# Fitting a nanobody to the loops of an EVE domain

How does a binder grip a surface where amides and positive charges sit among aromatic rings? Polar groups give up water when buried and need new partners, while rings need close packing. This loop-rich site on an EVE domain-containing protein from Eubacteriales poses both problems.

The target sequence: MTSWVIPCNEKYYNHRDAFANLEYIDWRQSTNVEIGDEVYIYVGQSVGAILYKCNVINVDMNTCSDNDMEYNINGQLSTVGRYMRLKLVQSFEDGKFPRKALLENGLKTVQGPTKATEQLIAYLEQ

The starting nanobody: QVQLQESGGGSVQAGGSLRLSCVASGSVSRINIVDWYRQAPGKQRELVAGISRYGYTYYGDFVKGRFTISRDNAKNTVYLQMDSLKPEDTAVYYCAADTGNPYDLGDDYWGHGTQVTVSS

The two are predicted to dock like this:
């Protein structure tokens, strides 16, 4: 089981409504995640924090759900690609895991998906 | 690299109209959203309107149907038609281009701004 940190751009995705209304979220898969892995969603732009913990429940899907497209604020260029399916485990308050604290606790980058270090996982599970 | 140039600002009486233009150049194919923002002296910058490359539009609450954003892809130009102008619309108006997507935070590019002044 691997834990990942993956960015979400709130300018282009209505993450709050998506996680409130959808049973699961189909997300772009750019790494070799496996079913049972954990994903922490870092919401960028004005939030600048980890807001969600998810489990990976499916991988290597060829299309995303049409329901996920409703939360894509400006649309996608294509639904063709590699997708994983995420199930929400826990939401966090906006101020709980901010970027500065994450960097101090082992996060290297928020530019793309990255594996969480043991240090970072320990911090996030407090 | 993206460059943006605003034009069309000026002075009008309350109730008048102005049309702002934002011309994009450089790596224009990377642009996914163009926004208009405004900032009055001593106030925070606020969103006026935005348009995506797929034609989705959105407006700040204060607009209340008075402004219309549109674009001409052949000219790489986004327009803001401002009607029923009020003195409180007086501000510097900026266009901004965003190259992000749901999965990538992207970059922001800004124009230099154009002054709009509405007299009572």
């Amino acid at each position: 089981m691997t834990s990942w940190v993956i960015p979400c751009n709130e300018k282009y995705y209505n993450h709050r409504d998506a996680f409130a209304n959808l049973e699961y979220i189909d997300w772009r898969q750019s790494t070799n995640v496996e079913i049972g892995d954990e994903v922490y969603i870092y919401v960028g732009q004005s939030v600048g924090a980890i807001l969600y913990k998810c489990n990976v429940i499916n991988v290597d899907m060829n299309t995303c759900s049409d329901n996920d497209m409703e939360y894509n604020i400006n649309g996608q260029l294509s639904t063709v690609g590699r997708y994983m399916r995420l199930k929400l485990v826990q939401s966090f308050e906006d101020g709980k895991f901010p970027r500065k604290a994450l960097l101090e606790n082992g996060l290297k980058t928020v530019q793309g998906p990255t594996k969480a270090t043991e240090q970072l996982i320990a911090y996030l599970e407090q | 690299q993206v460059q943006l140039q605003e034009s069309g600002g000026g002075s009008v009486q309350a109730g008048g109209s102005l049309r702002l233009s934002c011309v994009a150049s450089g790596s224009v194919s990377r642009i996914n959203i163009v926004d208009w923002y405004r900032q009055a002296p001593g106030k925070q910058r606020e969103l006026v309107a935005g348009i995506s490359r797929y034609g989705y539009t959105y407006y700040g609450d204060f607009v209340k149907g008075r402004f219309t954003i549109s674009r001409d892809n052949a000219k790489n130009t986004v327009y803001l038609q401002m009607d029923s102008l009020k003195p409180e619309d007086t501000a510097v108006y900026y266009c901004a281009a965003d190259t992000g997507n749901p999965y990538d935070l992207g970059d922001d590019y800004w124009g230099h701004g154009t002054q709009v002044t509405v007299s009572s």

Numbering is sequential along each chain, without an antibody scheme, and CDR1 to CDR3 are the nanobody's binding loops. All structures here are computed, so every effect on binding is a prediction rather than a measurement.

## R53G/Y54W/D104P

What happens when CDR2 and CDR3 change together? In CDR2, R53 has no lasting partner and Y54 rests on the target's G75 and Q76. In CDR3, D104's backbone hydrogen-bonds to target N9.

The candidate underperforms the start in silico and has no reliable placement. Proline lacks a backbone NH and may disturb the N9 bond, though any of the changes could be responsible.

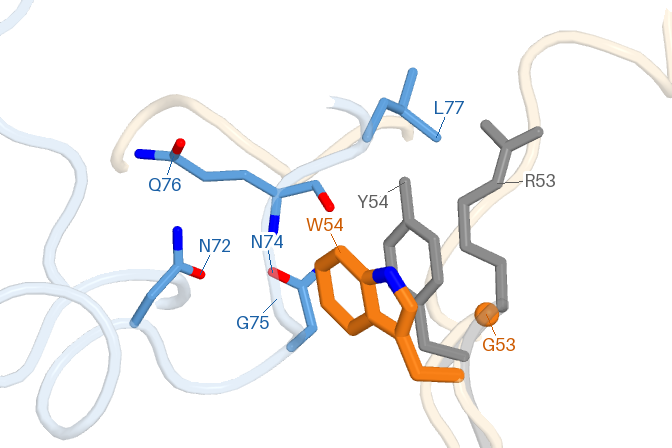
Y54W and R53G overlaid on the earlier pose near target G75 and Q76, with old side chains gray, new ones orange and target residues blue. The close-ups each come from a single predicted structure, whose polar contacts are dashed; the text counts only contacts that most of the models share.

## N32S/D98Q

Can an amide stand in for an acid? Binder D98 forms a salt bridge with target K11 and a hydrogen bond to target Y12, which CDR1's N32 also touches.

Predicted binding is far weaker, with no convincing pose. Glutamine cannot form a salt bridge, making the lost charge a likely cause.

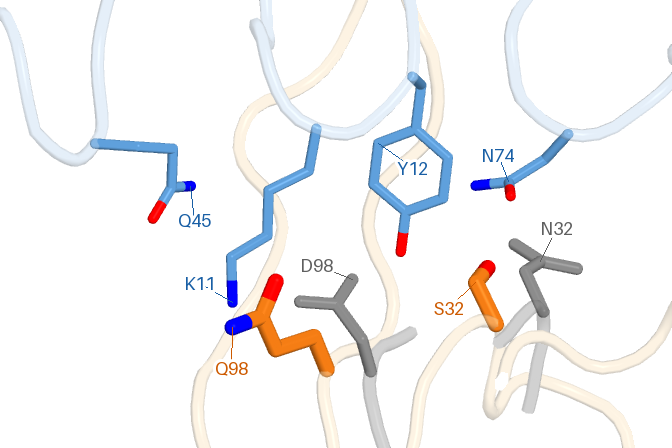
D98Q and N32S beside target K11 and Y12.

## Y103V/D108Q

How much does the ring at CDR3 position 103 matter? Y103 lies against the target's W27 and R28, while binder D108 makes no steady contact.

This candidate comes out far behind in the prediction, its position unresolved. Valine is probably too short to cover the tryptophan and arginine.

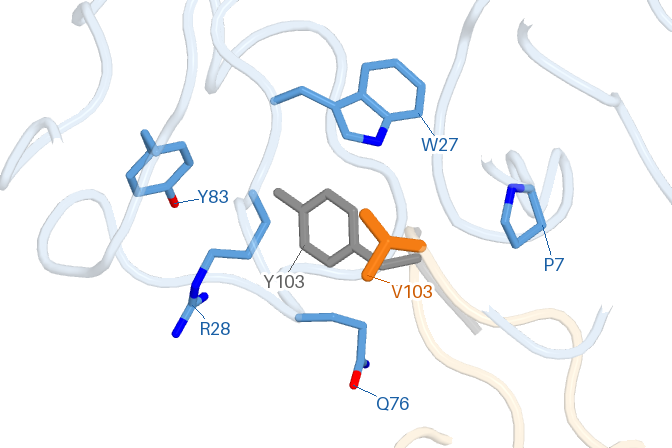
Y103V near target W27 and R28.

## Y54R/L105F/D108T

Is there room for a ring at CDR3 position 105? L105 touches the target's N9, G44 and V110. Binder Y54 sits on target G75 and Q76, and binder D108 is unengaged.

The modelled interface improves, making this the running best. F105 keeps leucine's packing partners and adds the target's P7, C8, Y42 and Q45, though the backbone bond to N9 drops out. R54 meets target L77. Fuller packing at 105 plausibly contributes.

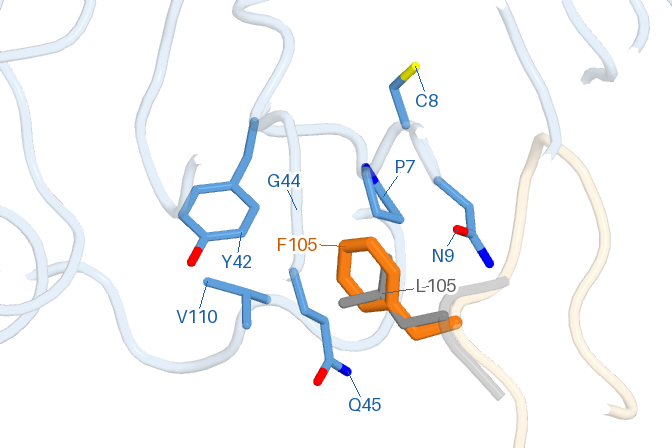
L105F among target P7, N9, Y42 and V110.

## S52L/Y56N/G100V

Can the contacts around target N74 be rebuilt? CDR2's S52 hydrogen-bonds to it and Y56 leans on it, while CDR3's G100 grazes target N9 and Y12.

Predicted binding weakens sharply, and no dependable complex emerges. Leucine lacks serine's hydroxyl, and valine may crowd a turn that suits glycine.

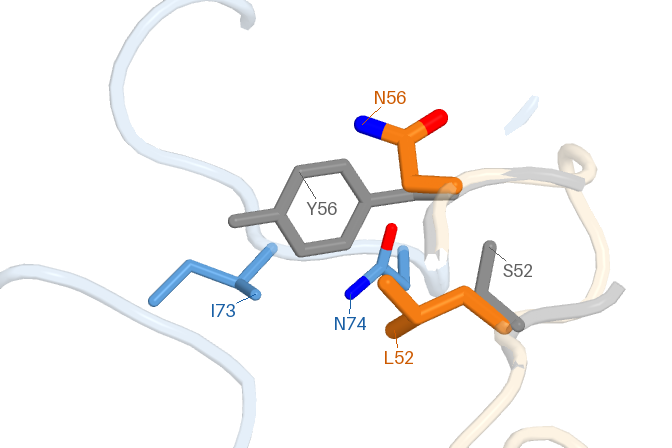
S52L and Y56N overlaid on the earlier pose beside target I73 and N74.

## S52T/R54Y/F105E

What does a charge do at 105? F105 covers the patch around target P7, Y42 and V110, while binder S52 bonds to target N74 and binder R54 touches target L77.

The candidate underperforms badly in silico, without a settled pose. Burying glutamate in an uncharged patch is the likeliest cost.

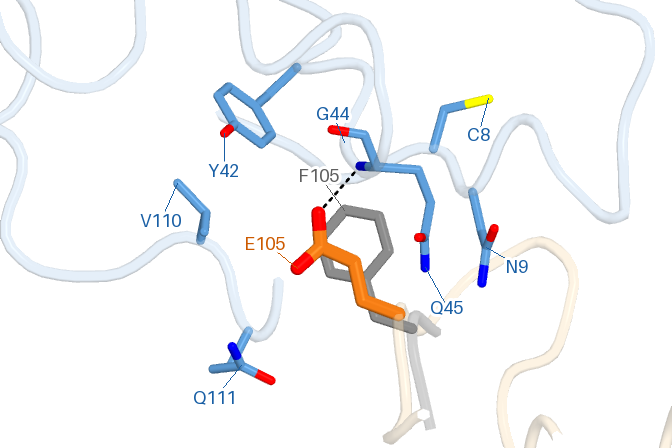
F105E facing target Y42, G44 and V110.

## I33Y/R54Y/F105L

How does a CDR1 tyrosine fare with 54 and 105 restored? I33 touches the target's K11, Y12 and N74, R54 meets target L77, and F105 fills its patch.

This one comes out ahead in the prediction and becomes the running best. Y33 packs against target Y12, Y54 skims target Q76, and L105 covers less surface but regains its backbone bond to target N9.

Nearby, binder Y56 and Y58 gain target G75 and N74 respectively, while binder N32, S52 and D98 lose some packing. The benefit may lie in this resettling.

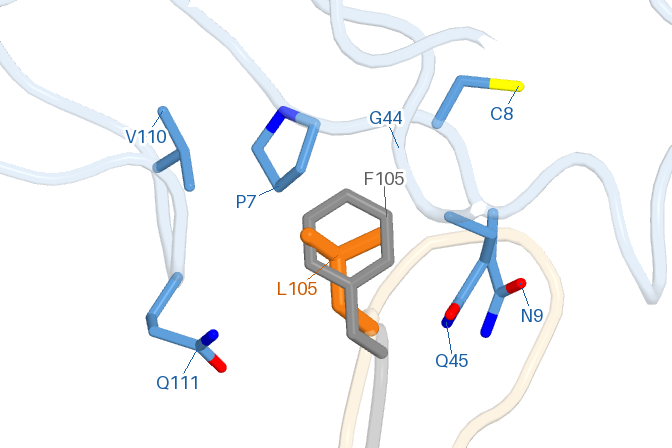
F105L beside target P7, N9, G44 and V110.

## Y33H/Y58L/P102W

What if CDR3's proline becomes a large aromatic? P102 touches target Y12 and Y13 and bonds backbone to backbone with target N9. Binder Y33 and Y58 rest on target Y12 and N74 respectively.

Predicted binding is weaker. W102 keeps proline's contacts and reaches the target's W27, R28 and Y83, H33 stays on Y12, and L58 hardly meets N74. The added surface may not repay the lost tyrosines or proline's rigidity.

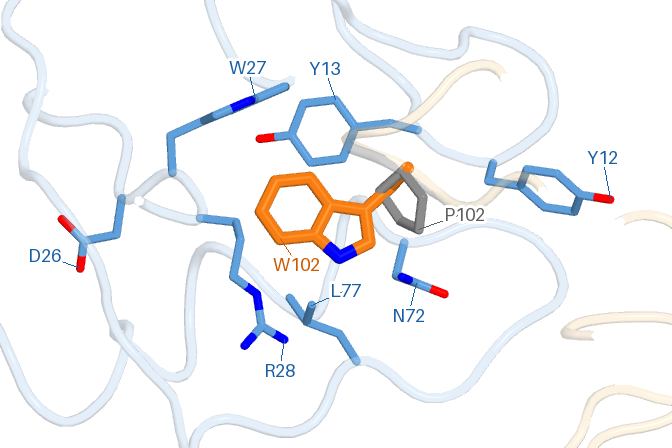
P102W near target Y12, Y13, W27 and R28.

## Y33I/Y54H

How does the original isoleucine pair with a histidine at 54? Binder Y33 sits on target Y12, and binder Y54 only brushes target Q76.

The modelled interface deteriorates greatly. Yet I33 recovers target K11 and N74, and H54 hydrogen-bonds to target G75's backbone and touches target L77. Although binder P102 loses target Y13, the contacts do not explain so large a drop.

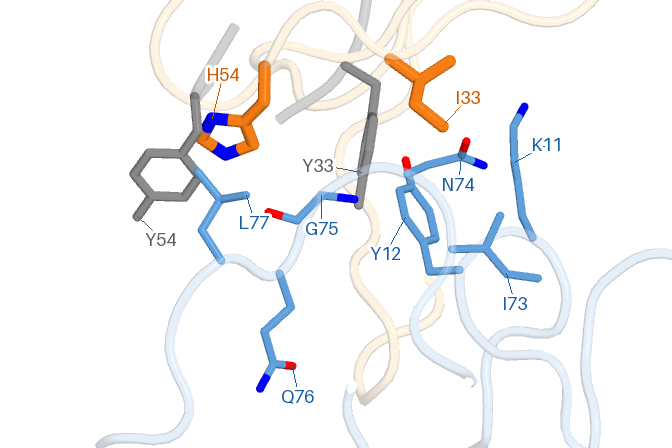
Y33I and Y54H with target K11, Y12, N74 and G75.

## Y33F/D98E/P102Y

Can different side chains serve around target Y12? Binder Y33, D98 and P102 all touch it, and D98 also pairs with target K11.

The candidate falls far behind in the prediction, with no trustworthy pose. Glutamate keeps the charge but may overshoot, and losing proline may loosen the loop.

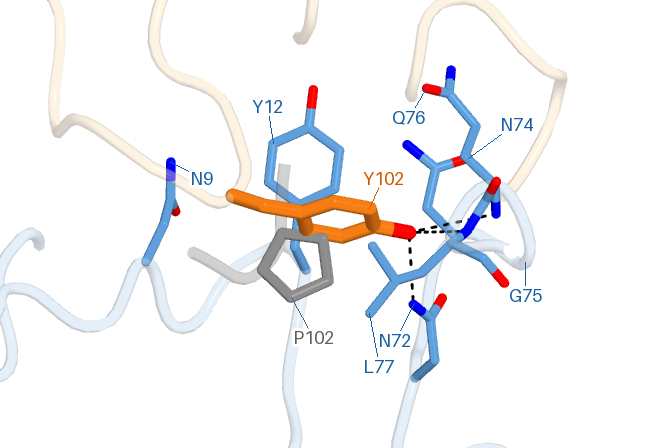
P102Y near target N9 and Y12.

## Y54W/G100Q/P102V

How adaptable is the CDR3 turn? G100 skims target N9 and Y12, and P102 engages both. Binder Y54 grazes target Q76.

Predicted binding is much weaker, and the placement is uncertain. Glycine and proline may set a backbone shape that their replacements do not hold.

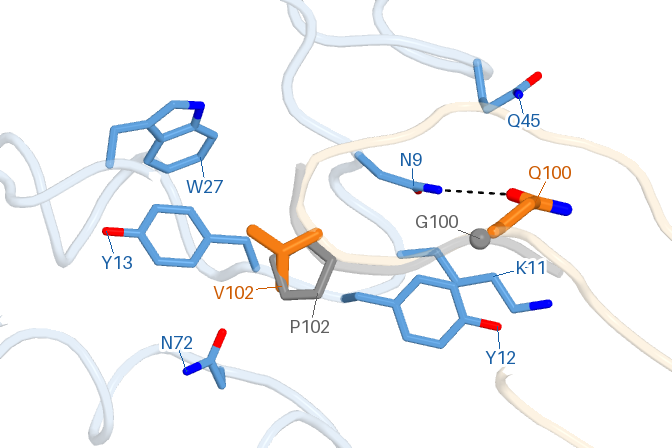
P102V and G100Q beside target N9, Y12 and Y13.

## Y54L/L105F

What does phenylalanine at 105 do alongside binder Y33? L105 touches the target's P7, N9, G44 and V110, while Y54 scarcely reaches target Q76.

The candidate outperforms the running best in silico and replaces it. F105 again trades its backbone bond for packing on target C8, Y42 and Q45, and L54 settles against target L77. Both changes plausibly bury more nonpolar surface.

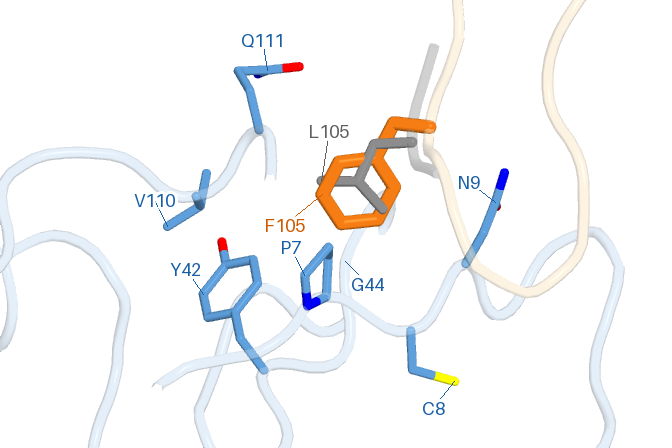
L105F among target P7, C8, Y42 and V110.

## Y58F/P102A/F105W

Does the patch around F105 take a larger ring? Alongside that change, binder Y58, on target N74, loses its hydroxyl, and binder P102, on target Y12 and Y13, loses its ring.

The modelled interface deteriorates steeply. W105 occupies the patch and bonds to target V110's backbone, A102 keeps proline's contacts, and binder D35 gains a salt bridge to target K11. However, F58 lets go of N74. That loss, a looser loop or crowding at 105 may outweigh the gains.

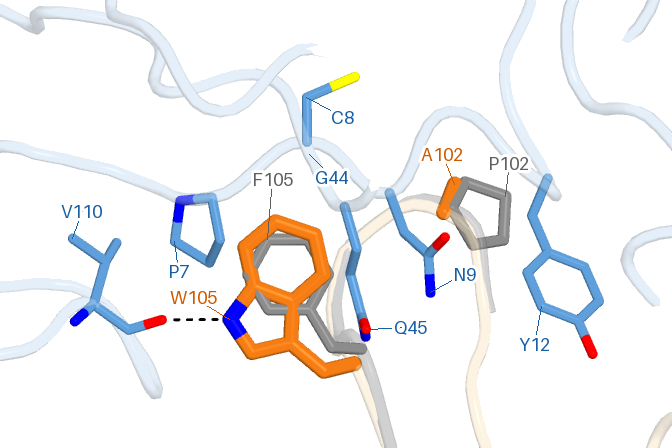
F105W and P102A with target N9, Y12, G44 and V110.

## Y33Q/Y56L/N101D

What comes of removing rings and adding an acid? Binder Y33 touches target Y12 and N74, Y56 covers target G75, and N101's backbone bonds to target N9.

This candidate underperforms by a wide margin in silico. D101 keeps the bond and adds a salt bridge to target R28, but Q33 retains only Y12 and L56 makes glancing contact. The new charge pair apparently cannot replace the aromatic packing.

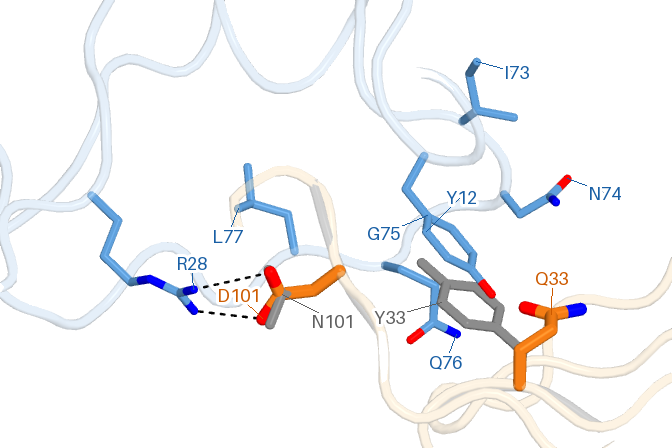
Y33Q and N101D near target Y12, R28 and N74.

## Y58N/D98I

Can position 98 work through packing alone? Binder D98 bonds to target K11 and Y12, while binder Y58 rests on target N74.

Predicted binding is far weaker. I98 still touches Y12 but loses both polar bonds, and N58 hardly reaches N74. Depriving K11 of this partner is probably costly.

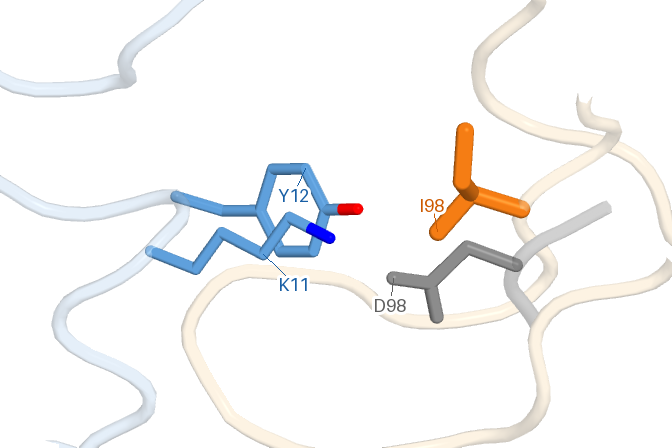
D98I beside target K11 and Y12.

## Y33R/P102F/F105V

Can aromatic bulk move to position 102? Binder Y33 and P102 both contact target Y12, and F105 spans the patch around target Y42.

The design lands far behind in the prediction, lacking a clear pose. Valine likely underfills the patch, and arginine may be repelled by target K11.

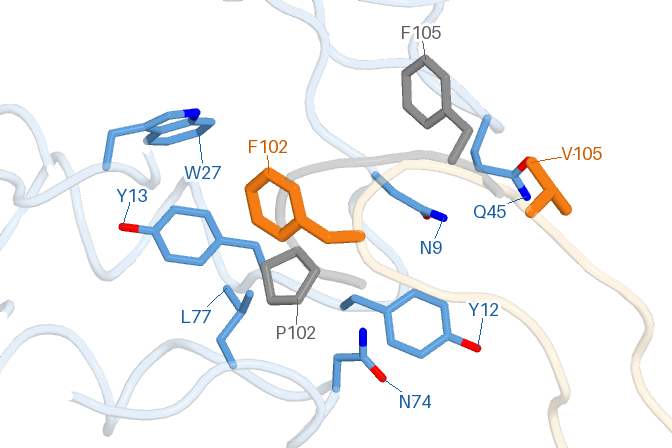
P102F and F105V near target N9, Y12 and Q45.

## D98T/G100L

Will a hydroxyl serve at 98, with leucine nearby? Binder D98 holds target K11 and Y12, and G100 lightly touches target N9 and Y12.

Predicted binding drops heavily, with no reliable arrangement. Threonine cannot supply the charge, and leucine may strain the turn.

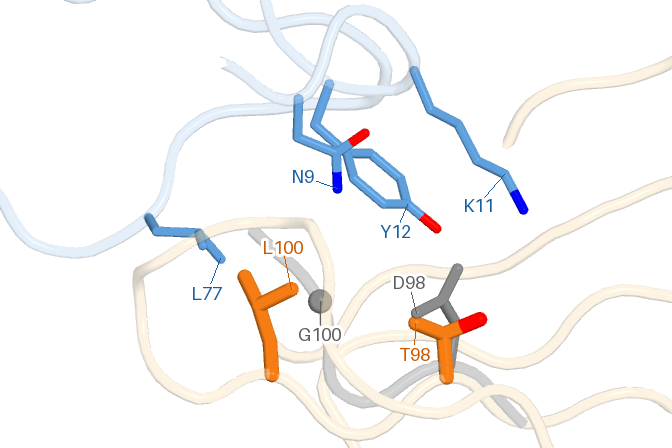
D98T and G100L overlaid on the earlier pose near target N9, K11 and Y12.

## I33Y/Y54L/L105F/D108T and what this target wants

The best design overall carries these changes, and its predicted binding is far stronger than the start's, with a confidently modelled interface.

Its sequence: QVQLQESGGGSVQAGGSLRLSCVASGSVSRINYVDWYRQAPGKQRELVAGISRLGYTYYGDFVKGRFTISRDNAKNTVYLQMDSLKPEDTAVYYCAADTGNPYDFGDTYWGHGTQVTVSS

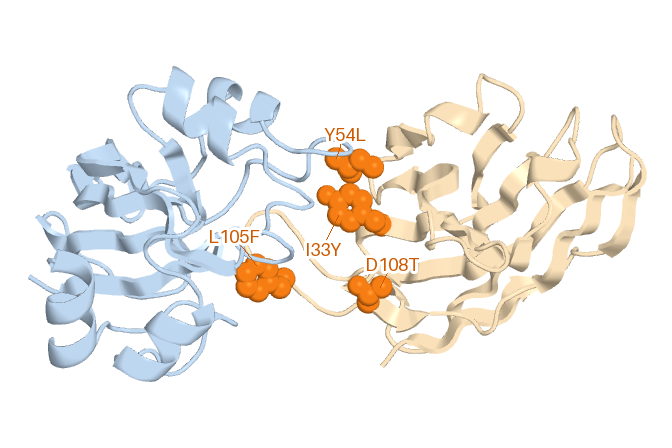
The final complex, with the target pale blue, the binder pale orange and side chains that differ from the start as orange spheres.

Because the changes come in groups, each position's preference is an inference. The predictions favor an interface carried by CDR3: aspartate at 98 for target K11 and Y12, glycine at 100 and proline at 102 in a loop whose backbone bonds to target N9, and tyrosine at 103 against target W27 and R28. At 105 they favor phenylalanine for the patch around target P7, Y42 and V110, with leucine also workable.

Around that core, they favor tyrosines at 33, 56 and 58 to cover the target's Y12, N74 and G75, and leucine at 54 against target L77. Binder T108 has no demonstrated role.

The predictions argue against replacing binder D98, G100 or P102, removing those tyrosines, or making 105 charged, small or as large as tryptophan. Extra contacts alone are a poor guide, since several candidates gain them and still come out behind in the prediction.